User: What is the target, and where does the binder sit?

Model: It is a helix-turn-helix transcriptional regulator from Mammaliicoccus, possibly just one domain. The binder, a nanobody, sits against a mostly helical surface. All structures and binding outcomes here are computational estimates, and none has been measured.

User: Here are the starting sequences, numbered sequentially rather than by an antibody scheme.

Target: MYKLKRKKFLVKLVEIDLNGNSFSKLVPINRSYLSNILTGKAKPSELMVLKFAKVLKCDVNEIFEVFDESGE

Nanobody: QVQLQESGGGLVQAGGSLRLSCAASGSIRIILYMGWYRQAPGKQRELVAHSYRNFGPDYADSVKGRFTISRDNAKNTVYLQMNSLKPEDTAVYYCNALIFYRGGSYDDYWGQGTQVTVSS

Here is the predicted structure of the unmutated complex.
């Protein structure tokens, strides 16, 4: 399971000159789904996590926490 | 470099309304989010609401439908309209913002807090 590191993600967007609109087009990803991932209401699949990392040009671990359903 | 100034707290009867304001000032380039946390005596600080740049707002479940967050971008100010207040909303409310300031760095900023007291 993956949880987005909200602060690091938002900062990374600014660092590479993107915003929520431009990022969503590059993935691509629906804006509502993106907002749900940002706020923790949705957990992205491993494939989606790799797409985020590709667009952001960084390691998955930089912007996502990895956890299992039984652990903390 | 950057300062957050809260206002609008006070004493109100249950069922009443208050509007909190938080203004950010200083060398601000981009505000990534602004919003509010609250802390009641003996409890952990909890998120109340965040307004995000280019994303939908986030609310704690306990305040959904009663509280509304909004922004005035020209004034770098966030507002929290609090309706249908309950005694359990009593807390110190802290403004919180993630800000890129001029000079290329960023920080997470906090206000000093404003007391909201809801009497029955």
């Amino acid at each position: 399971m993956y949880k987005l590191k909200r602060k690091k993600f938002l900062v990374k967007l600014v660092e590479i000159d993107l915003n929520g609109n431009s990022f969503s087009k590059l993935v691509p990803i629906n804006r509502s789904y993106l907002s749900n991932i940002l706020t923790g209401k949705a957990k992205p699949s491993e494939l989606m996590v790799l797409k985020f990392a590709k667009v952001l040009k960084c390691d998955v671990n930089e912007i996502f926490e990895v956890f299992d359903e039984s652990g903390e | 470099q950057v300062q957050l100034q809260e206002s609008g707290g006070g004493l109100v009867q249950a069922g009443g309304s208050l509007r909190l304001s938080c203004a950010a000032s200083g060398s601000i380039r981009i505000i990534l989010y602004m919003g509010w946390y609250r802390q009641a005596p003996g409890k952990q600080r909890e998120l109340v609401a965040h307004s995000y740049r280019n994303f939908g707002p986030d609310y704690a479940d306990s305040v959904k439908g009663r509280f509304t967050i909004s922004r005035d971008n020209a004034k770098n100010t966030v507002y929290l309209q609090m309706n249908s207040l309950k005694p359990e909303d009593t807390a110190v409310y802290y403004c919180n913002a993630l800000i890129f300031y001029r000079g290329g760095s960023y920080d997470d900023y906090w206000g000093q807090g404003t007391q909201v007291t809801v009497s029955s």

What does the site offer?

Model: The target's L10, V11, V14, L34 and L38 provide hydrophobic surface. Its R6, K7, R31 and K41 carry positive charge, and a loop at L18 and N19 leads into G20 and N21.

User: The first variant is F55L. The binder's F55, in CDR2, rests against target L10, G20, L34 and L38. What happens?

Model: It comes out behind the starting design in the prediction, with no reliable pose. Leucine may fill this hydrophobic patch less well in this setting. The start remains the running best.

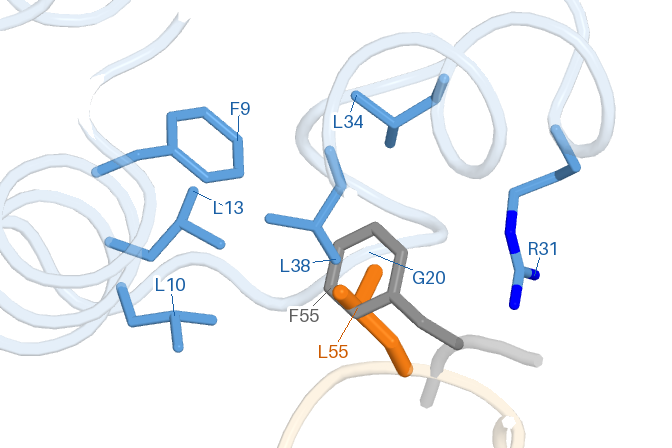
F55L near target L10, G20, L34 and L38, with the old side chain gray, the new one orange and target residues blue. Dashes in these pictures mark polar contacts in a single prediction; the description keeps to bonds found in a majority of the models.

User: What about F55L with Y52F and Y101L? The binder's Y52, in CDR2, hydrogen-bonds to target R6 and touches L10 and L38. Its Y101, in CDR3, has no lasting contact.

Model: Predicted affinity falls, and again the binder cannot be placed with confidence. F55L alone is already unfavorable here, so the other swaps cannot be judged.

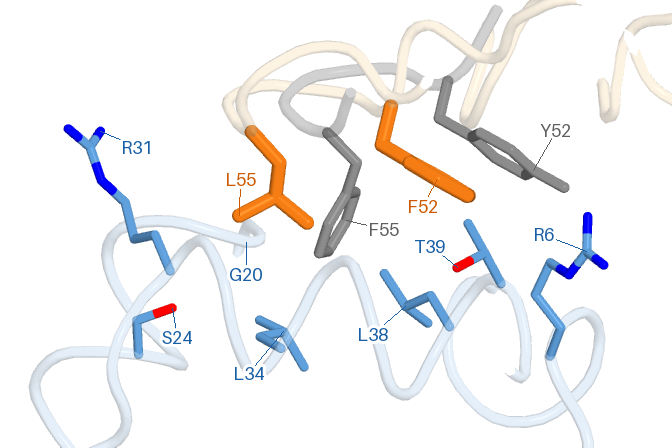
F55L and Y52F near target R6, G20, L34 and L38.

User: And F55Y, adding a hydroxyl to the ring beside target L34 and L38?

Model: Predicted affinity is about unchanged, so the start stays. Tyrosine keeps the ring's contacts and reaches target S35, which also gains a hydrogen bond with the binder's G56 backbone. The hydroxyl seems tolerated without adding much.

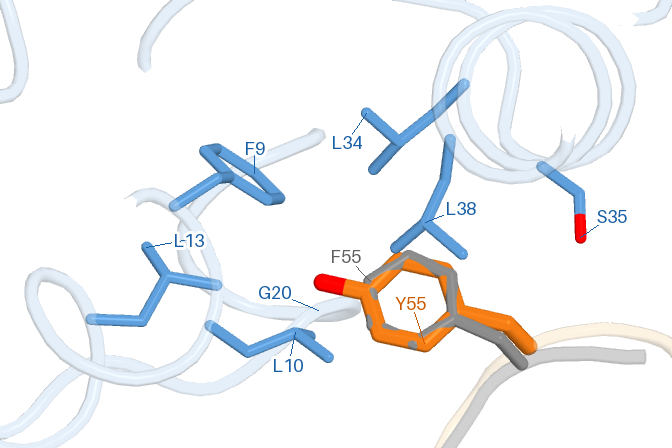
F55Y near target L10, G20, L34, S35 and L38.

User: Next come L32V, G56S and F100P. The binder's L32, in CDR1, touches target L10, V11 and V14, G56 grazes S35, and F100, in CDR3, covers V11 and V14.

Model: This variant is inferior by the score and has no dependable pose. Shorter side chains may uncover the hydrophobic helix face, and proline could distort CDR3, but no swap is isolated.

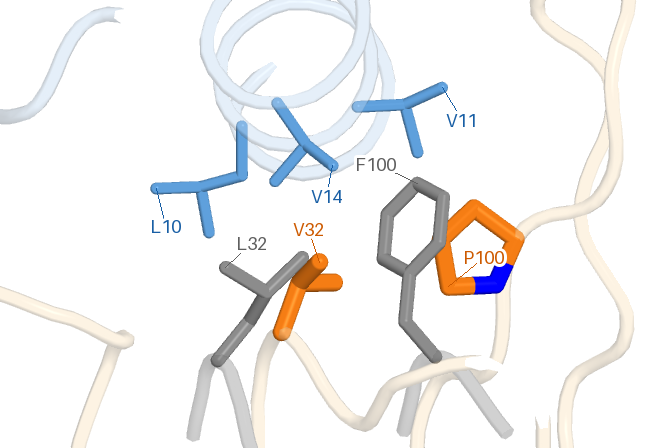
L32V and F100P near target L10, V11 and V14.

User: How about N54D with F100Y? The binder's N54, in CDR2, has a backbone hydrogen bond to target R31, and F100 lies on V11 and V14.

Model: The pair is expected to enhance affinity and becomes the running best. D54 keeps that bond and touches target N19, while Y100 adds contact with target E15. A negative charge near R31 and a longer reach along the helix could both help, though their shares are unknown.

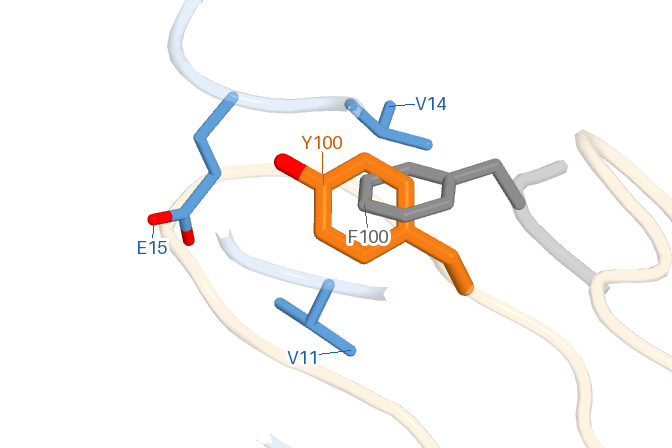
F100Y near target V11, V14 and E15.

User: What does Y52F do alone? The tyrosine hydrogen-bonds to target R6 and leans on R6, L10 and L38.

Model: It comes out behind in the prediction. Phenylalanine keeps those neighbors but loses the hydrogen bond, which suggests the hydroxyl is useful here.

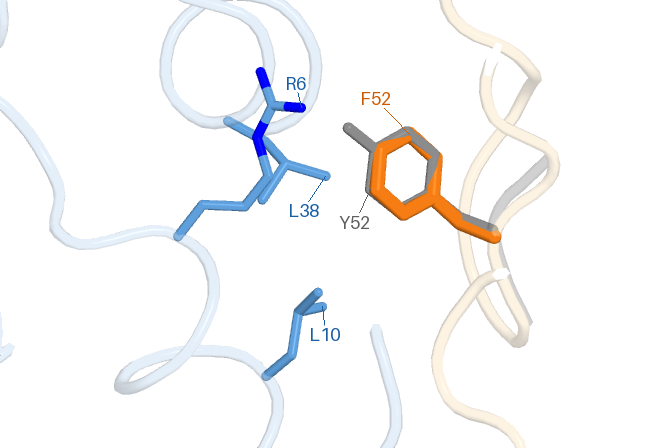
Y52F near target R6, L10 and L38.

User: Now take P57T, D58E and L98F. In CDR2, P57 makes no regular contact, while D58 forms salt bridges with target R6 and K41 and touches T39. In CDR3, L98 meets target K7.

Model: Predicted affinity rises, and all three swaps join the running best. T57 stays clear of the target, E58 keeps R6 and T39 but loses K41, and F98 extends to V11. The binder's Y52 trades target L10 for T39, its R53 meets N19, and its D54 hydrogen-bonds to the N21 backbone. A larger ring and a resettled CDR2 may both contribute.

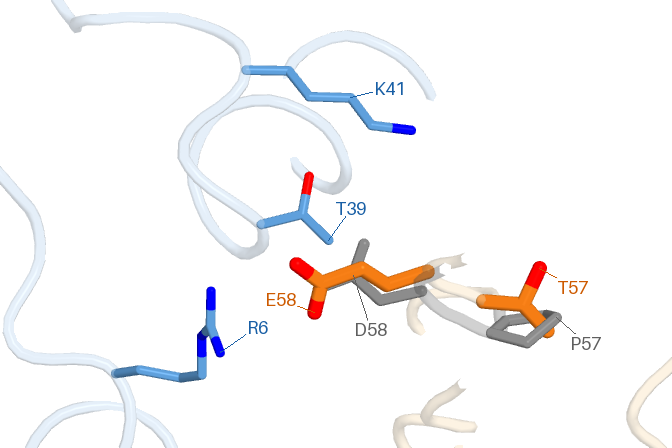
D58E and P57T near target R6, T39 and K41.

User: What about L32V with F55G? L32 covers target L10, V11 and V14. F55 now touches target F9, L10, L13, G20, L34 and L38, with a backbone hydrogen bond to S35.

Model: The variant is far inferior by the score, and no trustworthy pose emerges. Both swaps remove hydrophobic surface, and glycine probably leaves a gap as well as loosening the loop.

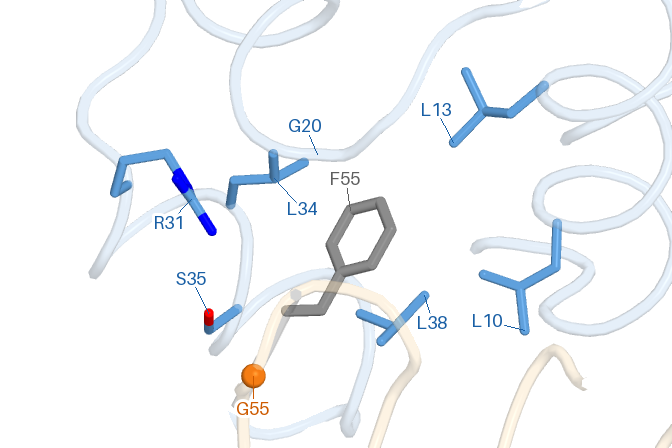
F55G near target L10, L13, L34 and L38, with the variant laid onto the earlier design's pose.

User: And D54N alone? The aspartate hydrogen-bonds to the backbone of target G20 and N21 and has a backbone bond with R31.

Model: Predicted affinity falls sharply. Asparagine only brushes target N19 and G20, while the binder's Y52 loses T39 and its R53 loses N19. The two side chains are similar in size, so the carboxylate probably matters, being a strong acceptor for backbone NH groups.

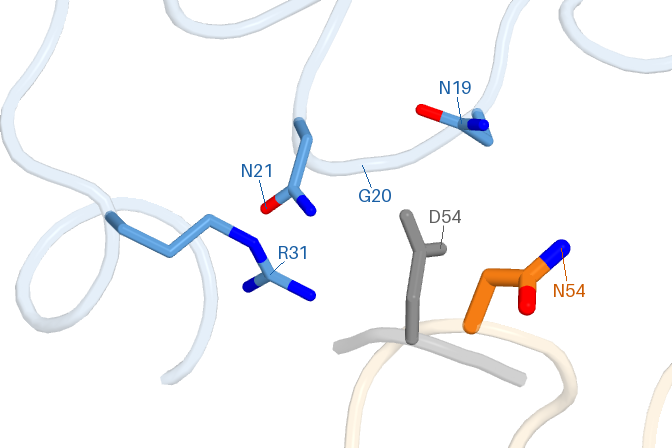
D54N near target N19, G20, N21 and R31.

User: Suppose D54Q comes with I30S. D54 holds those same bonds, and I30, in CDR1, rests on target V14.

Model: Together they are expected to reduce affinity. S30 hardly reaches V14, Q54 touches target G20 without the hydrogen bonds, and the binder's R53 loses N19. Either the missing carboxylate or the lost hydrophobic contact could be responsible.

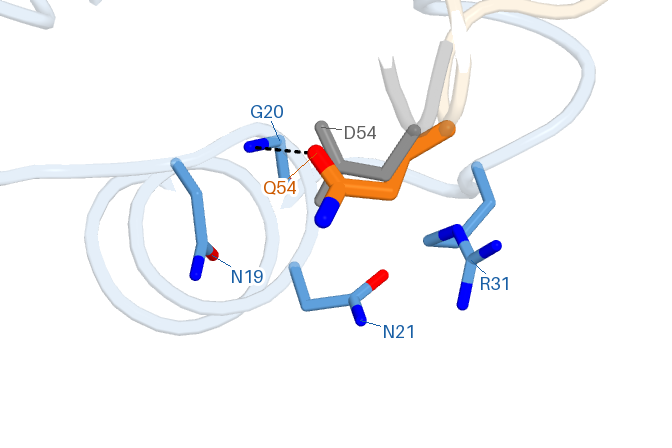
D54Q near target N19, G20, N21 and R31.

User: What of D54E, F55V and D108N? D54 bonds to target G20 and N21, F55 fills the patch by L34 and L38, and D108, in CDR3, forms a salt bridge with K7.

Model: This comes out far behind in the prediction, without a reliable pose. Glutamate may be too long, valine too short, and asparagine cannot form a salt bridge. Their effects cannot be separated.

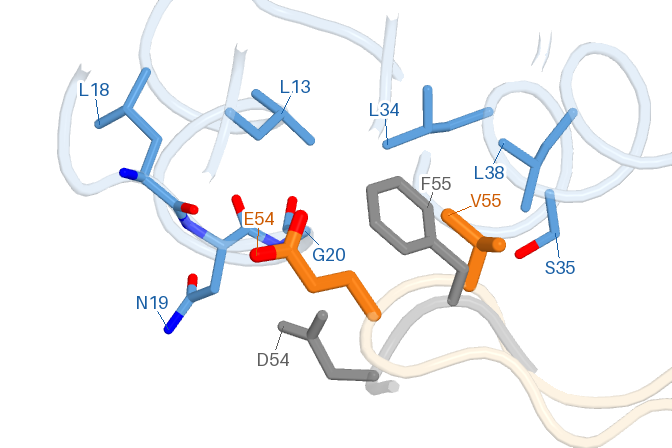
F55V and D54E near target N19, G20, L34 and L38, with the variant laid onto the earlier design's pose.

User: How does E58Y fare? The glutamate pairs with target R6 and touches T39.

Model: It is about level by the score, so E58 stays. Tyrosine keeps T39, but the salt bridge goes, as does the hydrogen bond from the binder's Y52 to R6. The contacts don't explain the tie, and it shows that losing this hydrogen bond is not always costly in the prediction.

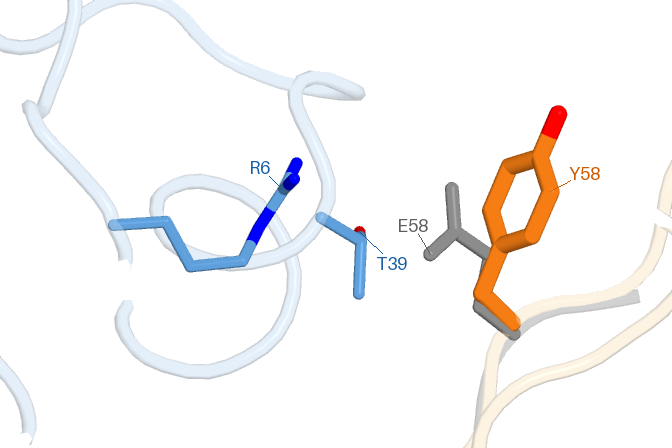
E58Y near target R6 and T39.

User: And Y52S with D108T? Y52 hydrogen-bonds to target R6 and touches L38 and T39, while D108 pairs with K7.

Model: The swaps are expected to reduce affinity greatly. S52 loses steady contact, and T108 has a hydrogen bond to K7 in place of the salt bridge. The binder's R53 also loses target N19, and D54 and F55 lose their bonds to N21 and S35. The ring may brace CDR2, though D108T could share the cost.

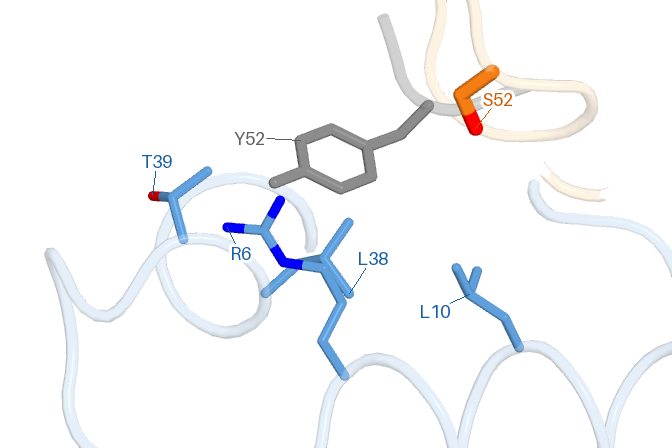
Y52S near target R6, L10, L38 and T39.

User: What does F55L do on the current running best? The ring contacts target F9, L10, L13, G20, L34 and L38.

Model: It comes out ahead in the prediction and becomes the running best. Leucine keeps G20, L34, L38 and the backbone bond to S35, giving up the rest. The contacts don't explain the gain. Since the same swap is unfavorable in the starting design, perhaps leucine fits only once D54 and the other changes position CDR2.

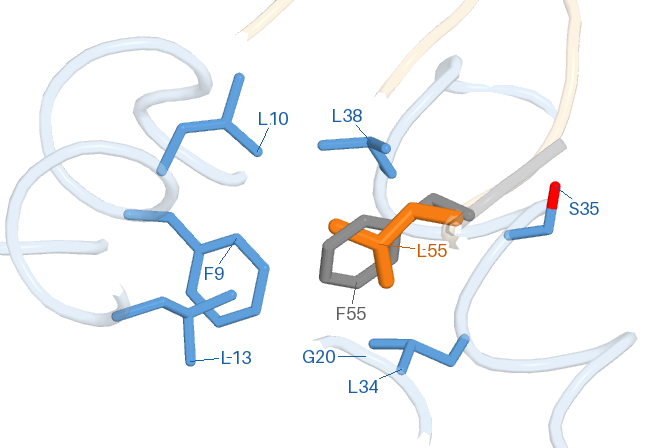
F55L near target F9, L10, L13, G20, L34, S35 and L38.

User: Next are Y33W, L55S and G56L. Y33, in CDR1, touches target K7 and L10, L55 meets G20, L34 and L38, and G56 skims S35.

Model: Predicted affinity falls. W33 adds target R6, L56 reaches S35 and L38, and the binder's Y52 regains L10. However, S55 has no lasting contact, and D54 loses the salt bridge with target R31 that it has in the running best. Bulk nearby apparently fails to replace the leucine, although no swap is isolated.

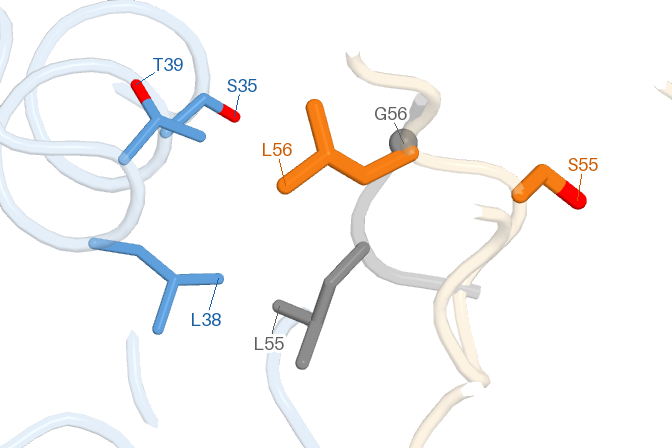
L55S and G56L near target S35, L38 and T39, with the old binder laid onto the new pose.

User: What about R53F with L55Q? R53, in CDR2, hydrogen-bonds to the target's L18 backbone and touches N19. L55 sits by G20, L34 and L38.

Model: The variant is markedly inferior by the score. F53 makes no steady contact, and Q55 keeps only G20 and L38. The binder's Y52 regains target L10, but D54 loses its R31 salt bridge. Phenylalanine cannot donate arginine's hydrogen bond, and a polar amide probably suits the leucine patch poorly.

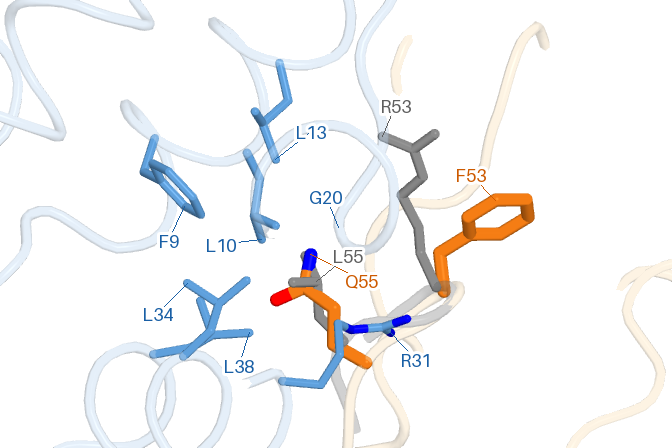
L55Q and R53F near target L10, G20, R31, L34 and L38.

User: And R53T alone, replacing the arginine that reaches target L18 and N19?

Model: It is expected to reduce affinity. Threonine falls out of contact, and the binder's D54 loses both its N19 contact and its R31 salt bridge. Arginine's reach seems to secure the target loop and help position its neighbor.

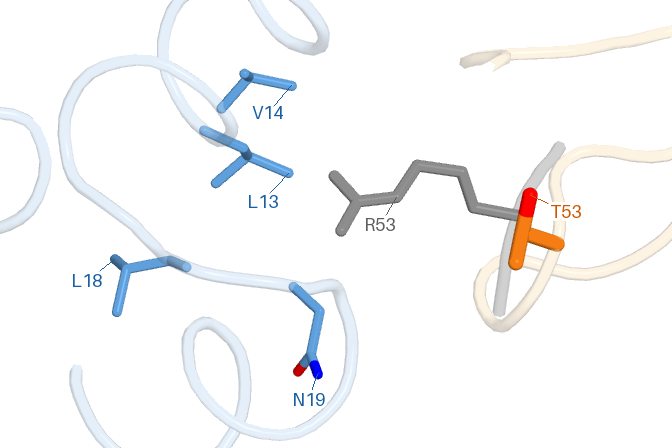
R53T near target L13, V14, L18 and N19.

User: Which design is best overall?

Model: The one carrying N54D, F55L, P57T, D58E, L98F and F100Y. It comes out far ahead of the start in the prediction, with a confidently modelled interface.

Its sequence: QVQLQESGGGLVQAGGSLRLSCAASGSIRIILYMGWYRQAPGKQRELVAHSYRDLGTEYADSVKGRFTISRDNAKNTVYLQMNSLKPEDTAVYYCNAFIYYRGGSYDDYWGQGTQVTVSS

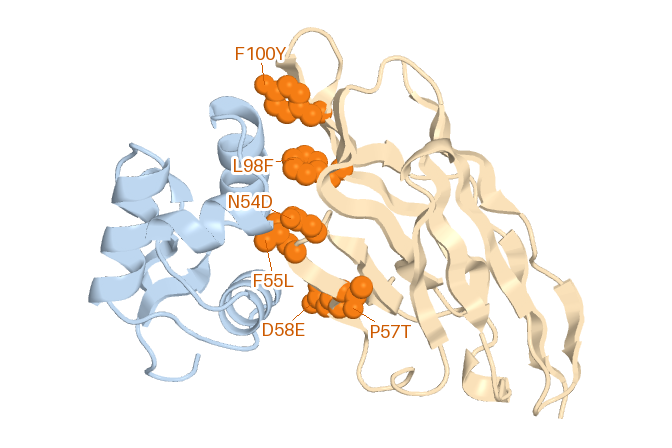
The whole final complex, with the target pale blue, the binder pale orange and side chains that differ from the start as orange spheres.

User: So what does this target want from a binder?

Model: The predictions favor a closely fitted CDR2, where the evidence is clearest. That means tyrosine at 52 beside target R6 and L38, arginine at 53 reaching the L18 backbone, and aspartate at 54 engaging G20, N21 and R31. Position 55 needs a sizeable hydrophobic side chain against target L34 and L38, aromatic in the starting loop and preferably leucine in the later one. Position 58 accepts glutamate or tyrosine.

The binder's I30, L32, Y33, F98, Y100 and Y106 cover the target helix from K7 to E15, and its D108 pairs with K7. Hydrophobic or aromatic side chains there, and an acid at 108, look favorable, though none is tested alone.

The predictions argue against removing the ring or hydroxyl at 52, shortening 53 or neutralizing 54. Less directly, they disfavor small or polar residues at 55 and trimming the side chains that cover target V11 and V14.